Designing a minibinder against a bacterial cold shock domain

The surface the binder covers on its target, a bacterial cold shock domain-containing protein, is a stretch of beta sheet with exposed aromatic rings, bordered by loops and mostly positive side chains. All structures and binding outcomes here are computed predictions, not assay measurements.

Target sequence: MASTNGTVKRLVSDKGFGFVAAADGNEYFFHQSSCAVPFDQLREGDSVTFETGQGPKGPRAENVRKSGS

Starting binder, 92 residues: SMAKLLISFADILISIAKQIGAPSSKRLIRRLRKIIKEAKKNPGDRKKLKKLLKEIKKVAEKIKKANKGMKGPEKKRERNMAINFIIDQDVN

Co-folded model of the target and the binder:
Amino acid sequence: MASTNGTVKRLVSDKGFGFVAAADGNEYFFHQSSCAVPFDQLREGDSVTFETGQGPKGPRAENVRKSGS
Amino acid sequence: SMAKLLISFADILISIAKQIGAPSSKRLIRRLRKIIKEAKKNPGDRKKLKKLLKEIKKVAEKIKKANKGMKGPEKKRERNMAINFIIDQDVN
């Protein structure tokens, strides 16, 4: 499965979701249930690796983890 | 757990509804708070939790309609992405 690189653009930490600005120029949503690492370890500005998913209503980030894992 | 997921989804929708501040937002927030209470009371009742997710998705659709009227295209898009994630959740 191909991985995509991006940067955590926004975290809504107390609500358990965020957005990643990917190198492909797109923004991806992720929920804490899609993180491969504990969500509370993520910070805005972190470099992350994830797989892109295609939901019926738009792109998503799956298996979100810090780069180098 | 399914109950924790539903509580998270409802809490996300409450936050979005507060940002929008539409005329219907207070009623929708009350419905979502009731859903959170029911999920906390019934964390192992899968039939109840499936019904609660369906109700969450109905509220999410109403919030999505209210979001269409909002200004600020980047924030509107981000809210819509979060709302769509919740609408797409499947319990069956």

The binder meets this surface mainly with its first and fourth helices. Each step mutates the reference, the best design so far, and is compared with it.

Q: Does glutamate in place of the binder's Ala82 improve predicted binding?

A: No, it is a regression. Ala82, on the fourth helix, rests against the target's Phe29, and the variant has no reliable pose. A longer, charged side chain probably fits poorly against that ring.

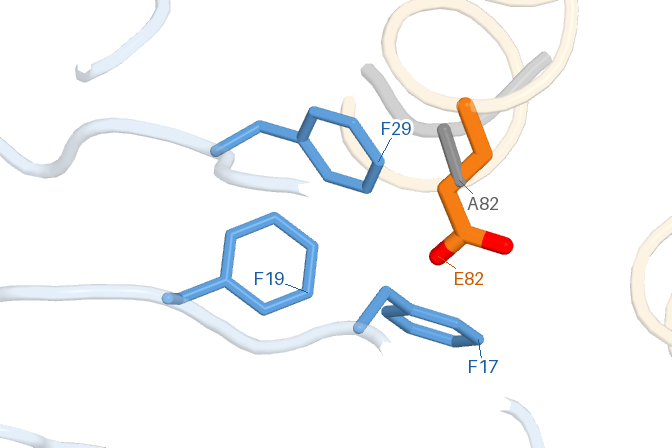
Glutamate in place of Ala82, with the old side chain gray, the new one orange and the target's Phe17, Phe19 and Phe29 blue. The close-ups each come from a single predicted structure, whose polar contacts are dashed; a bond that most other predictions lack is treated as absent in the text.

Q: If the binder carried phenylalanine in place of Ser15, would predicted binding get stronger?

A: Yes, it would. Serine, on the first helix, only grazes the target's Lys15, whereas phenylalanine lies against its Val12, Lys15 and Phe17, probably burying exposed nonpolar surface. This variant becomes the reference.

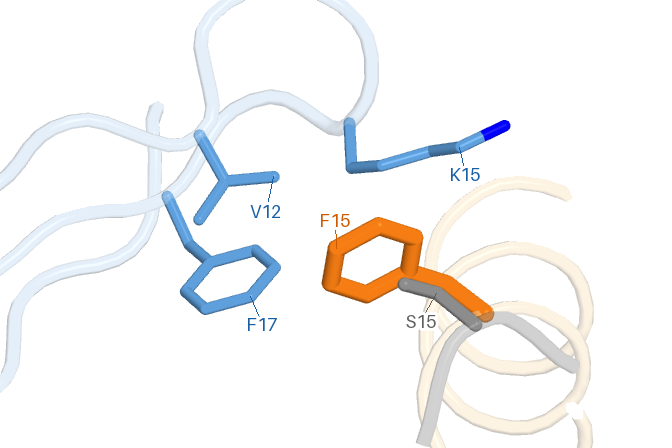
Phenylalanine in place of Ser15, with the target's Val12, Lys15 and Phe17.

Q: With glutamate in place of the binder's Asp11, which way does predicted binding move?

A: Neither way. Asp11, on the first helix, forms a salt bridge with the target's Lys15, which the longer glutamate hardly contacts. That bridge appears dispensable, and the reference stands.

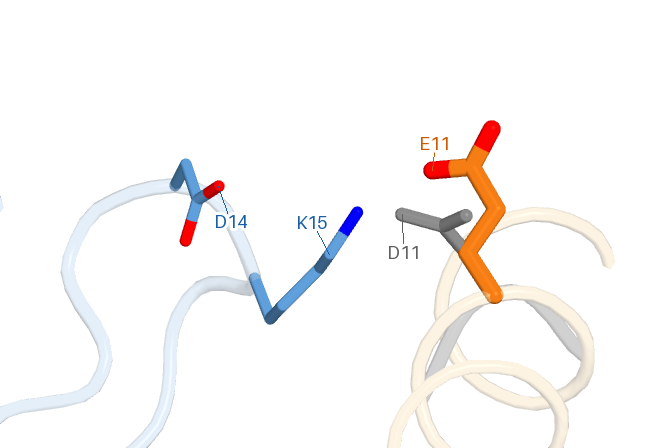
Glutamate in place of Asp11, with the target's Asp14 and Lys15.

Q: Would a binder with tyrosine in place of Ala82 outcompete the reference?

A: No, it is predicted to lose by a wide margin. Alanine's contact with the target's Phe29 gives way to an uncertain pose. Since both glutamate and tyrosine do poorly, lack of room is the likely common cause.

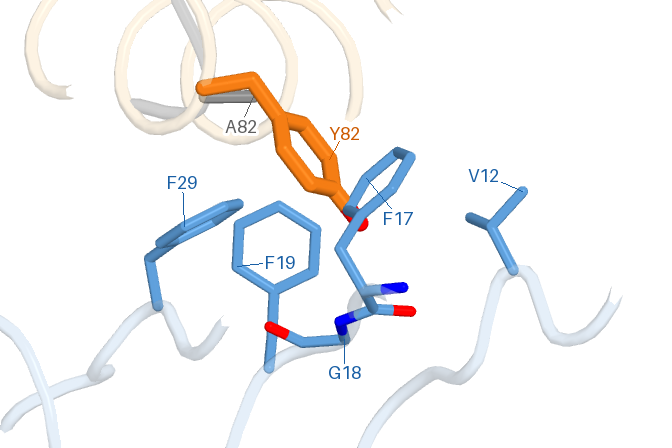
Tyrosine in place of Ala82, laid onto the reference pose, with the target's Phe17, Phe19 and Phe29.

Q: What happens with glutamate in place of the binder's Asp11 and lysine in place of Glu74?

A: Predicted binding gets weaker. Glu11 again lets go of the target's Lys15. On the fourth helix, Glu74's salt bridges to the target's Lys9 and Arg10 are replaced by a positive charge near Lys9. The binder's Glu78 also loses its bridge to Lys9 and its packing against the target's Glu27. Glu11 alone is neutral, so the charge reversal is the likelier culprit.

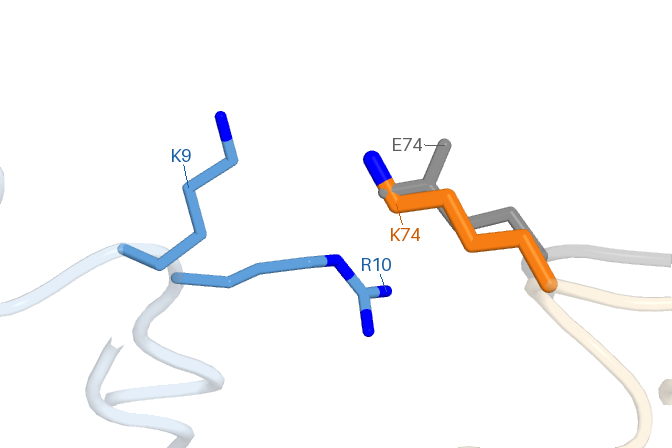
Lysine in place of Glu74, with the target's Lys9 and Arg10.

Q: Is leucine in place of the binder's Ile12 an improvement?

A: No, it is a large predicted regression. Both side chains reach from the first helix to the target's Phe17, so the contacts do not explain the drop. Exact shape may matter here.

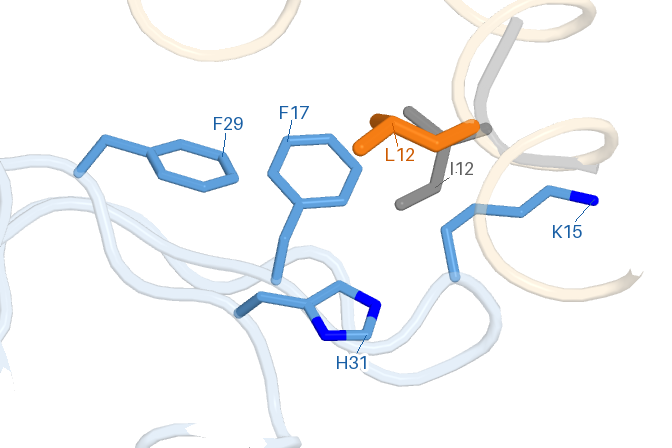
Leucine in place of Ile12, with the target's Lys15, Phe17, Phe29 and His31.

Q: If the binder carried tryptophan in place of Phe9, would it bind more tightly?

A: No, predicted binding would stay about the same. Either ring on the first helix leans on the target's His31, and the larger one finds no new partner. Phe9 stays.

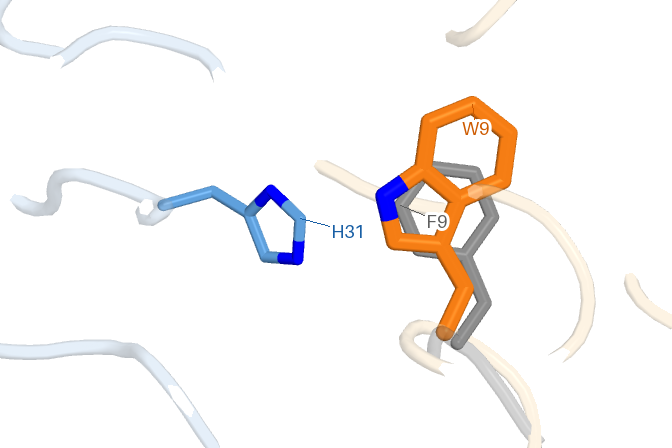
Tryptophan in place of Phe9, with the target's His31.

Q: In which direction does valine in place of the binder's Phe15 shift predicted binding?

A: Downward. Valine still touches the target's Lys15 but no longer reaches Val12 or Phe17, and the binder's Asp11 loses its salt bridge. Like serine, valine seems too short to cover this patch.

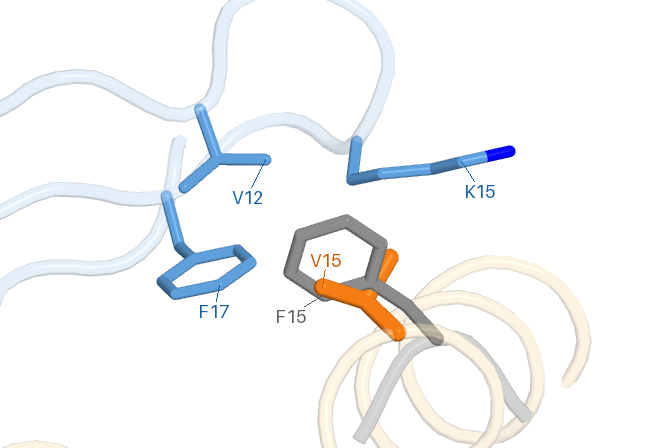
Valine in place of Phe15, with the target's Val12, Lys15 and Phe17.

Q: Would a binder with valine in place of Ile12 and proline in place of Ala82 beat the reference?

A: No, it is predicted to fall far behind. The original residues touch the target's Phe17 and Phe29, respectively, while the variant cannot be placed reliably. Valine shortens a packing side chain and proline tends to disrupt helices, but their effects cannot be separated.

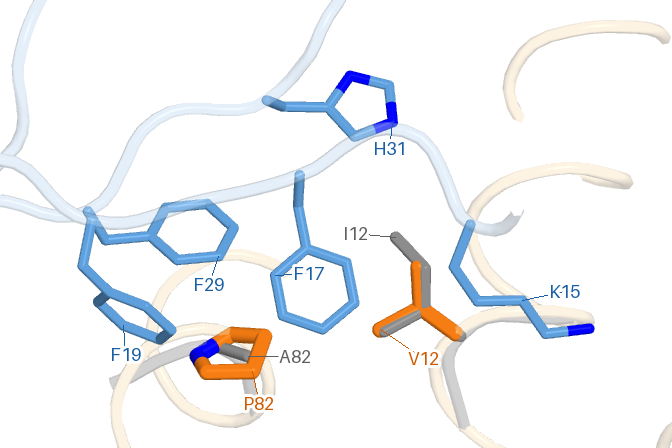
Valine in place of Ile12 and proline in place of Ala82, laid onto the reference pose, with the target's Phe17, Phe19 and Phe29.

Q: What does glutamine in place of the binder's Lys64 do to predicted binding?

A: Very little. Lys64, on the third helix, sits near the target's likewise positive Lys57, while glutamine makes no lasting contact. Any repulsion there seems minor, and Lys64 stays.

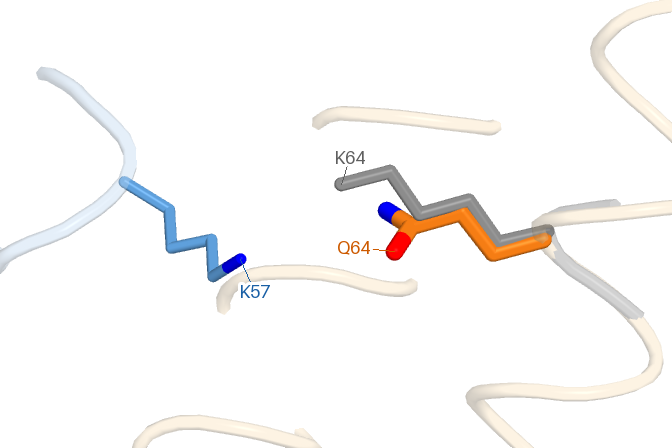
Glutamine in place of Lys64, with the target's Lys57.

Q: Do arginine in place of the binder's Phe15 and methionine in place of Glu78 improve predicted binding?

A: No, they bring a large regression, with no dependable pose. Phe15 covers the target's Val12, Lys15 and Phe17, while Glu78, on the fourth helix, bridges to Lys9 and Arg10 and lies against Phe19 and Glu27. Arginine would bring positive charge near the target's Lys15, and methionine cannot form salt bridges. Either or both could be responsible.

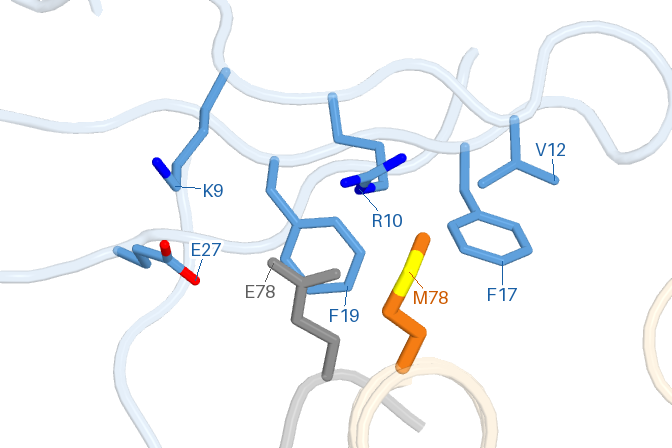
Methionine in place of Glu78, with the target's Lys9, Arg10, Phe19 and Glu27.

Q: If the binder carried tryptophan in place of Phe9 and leucine in place of Ile12, would binding strengthen?

A: No, it is predicted to weaken sharply. The reference touches the target's His31 and Phe17 from these positions, but the variant's pose is uncertain. Alone, Trp9 is neutral and Leu12 very costly, which points to leucine.

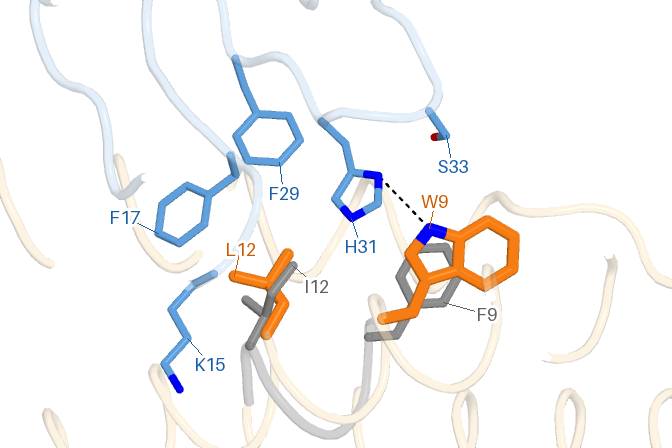
Tryptophan in place of Phe9 and leucine in place of Ile12, with the target's Phe17, Phe29 and His31.

Q: With glutamine in place of the binder's Glu74, which way does predicted binding go?

A: It holds roughly level. The salt bridges to the target's Lys9 and Arg10 shrink to a faint touch on Lys9, and the binder's Glu78 loses its Lys9 bridge too. Removing this charge seems tolerable, whereas reversing it probably is not. Glu74 stays.

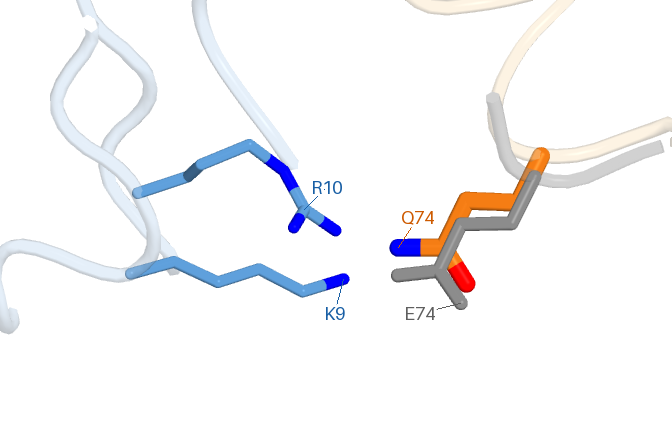
Glutamine in place of Glu74, with the target's Lys9 and Arg10.

Q: Would a binder with aspartate in place of Asn84 outcompete the reference?

A: Plausibly not; they are predicted to be evenly matched. Both fourth-helix residues lie against the target's Lys57. Asn84 and the binder's Asp88 hydrogen-bond to the Lys57 backbone; the variant loses these bonds but gains a backbone hydrogen bond with the target's Arg60. The changes may offset each other, and Asn84 stays.

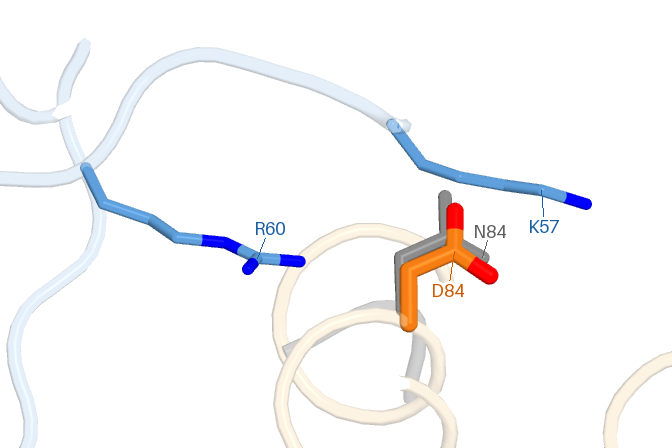
Aspartate in place of Asn84, with the target's Lys57 and Arg60.

Q: What happens with tryptophan in place of the binder's Phe85?

A: Predicted binding improves. On the fourth helix, tryptophan keeps phenylalanine's contacts with the target's Phe29 and His31 but not Arg60, and the binder's Met81 gains contact with the target's Glu27. The binder's Asn84 loses its hydrogen bond to Lys57, and Asp88 its salt bridge to Arg60. The contacts alone do not explain the gain, though a broader ring may cover the aromatic surface better. This becomes the reference.

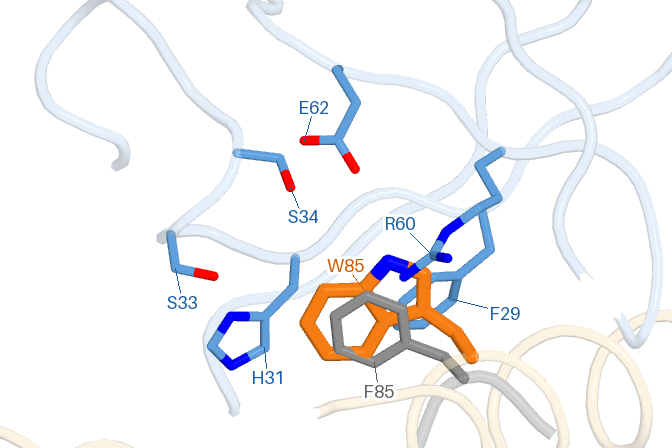
Tryptophan in place of Phe85, with the target's Phe29, His31 and Arg60.

Q: Do histidine in place of the binder's Ser8 and methionine in place of Ile12 improve predicted binding?

A: Yes, they do. On the first helix, histidine preserves serine's hydrogen bond to the target's His31, while methionine keeps the Phe17 contact and also reaches His31. The binder's Glu74, Glu78 and Met81 gain packing against the target's Lys9, Arg10 and Pro59, respectively, though Met81 leaves Tyr28 and Asp88 loses a hydrogen bond to the Lys57 backbone. Flexible, unbranched methionine may fit where leucine does not, but neither mutation is tested alone. Both are kept.

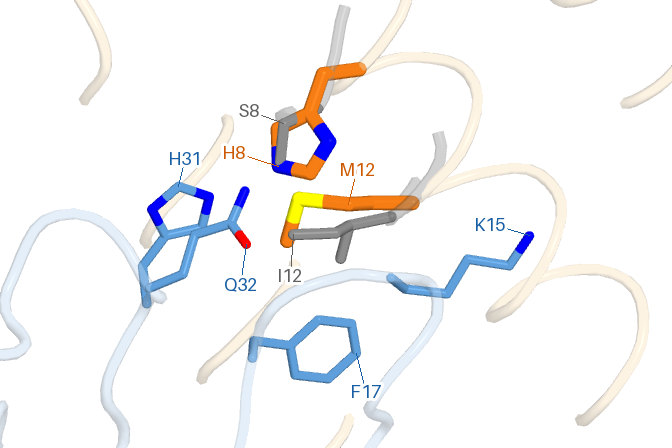
Histidine in place of Ser8 and methionine in place of Ile12, with the target's Phe17 and His31.

The best design overall carries His8, Met12, Phe15 and Trp85. It is predicted to bind far better than the start, with a confidently modelled interface.

Final binder: SMAKLLIHFADMLIFIAKQIGAPSSKRLIRRLRKIIKEAKKNPGDRKKLKKLLKEIKKVAEKIKKANKGMKGPEKKRERNMAINWIIDQDVN

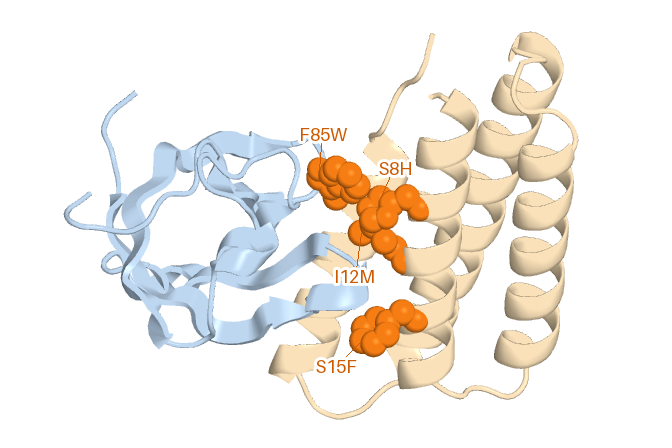
The final complex, with the target pale blue, the binder pale orange and the side chains that differ from the start as orange spheres.

The predictions favor close nonpolar coverage of the target's aromatic face. Binder position 15 suits a large ring spanning the target's Val12, Lys15 and Phe17, and position 85 suits tryptophan over Phe29 and His31. Position 82 does best as the small alanine. Position 12 is selective, with isoleucine workable and methionine favored alongside His8, which hydrogen-bonds to the target's His31. Position 9 accepts phenylalanine or tryptophan, and the binder's Met81, never varied, covers the target's Phe19 and Phe29.

Around the rim, the binder's Asp11, Glu74, Glu78 and Asp88 pair with positive target residues, although the tested swaps at 11, 64 and 84, and glutamine at 74, change little. The predictions argue against bulky or charged residues at 82, leucine at 12, short side chains at 15 and, less certainly, positive charge at 74. Proline at 82, valine at 12, arginine at 15 and methionine at 78 appear only in poorly performing pairs, so they are suspect without being individually ruled out.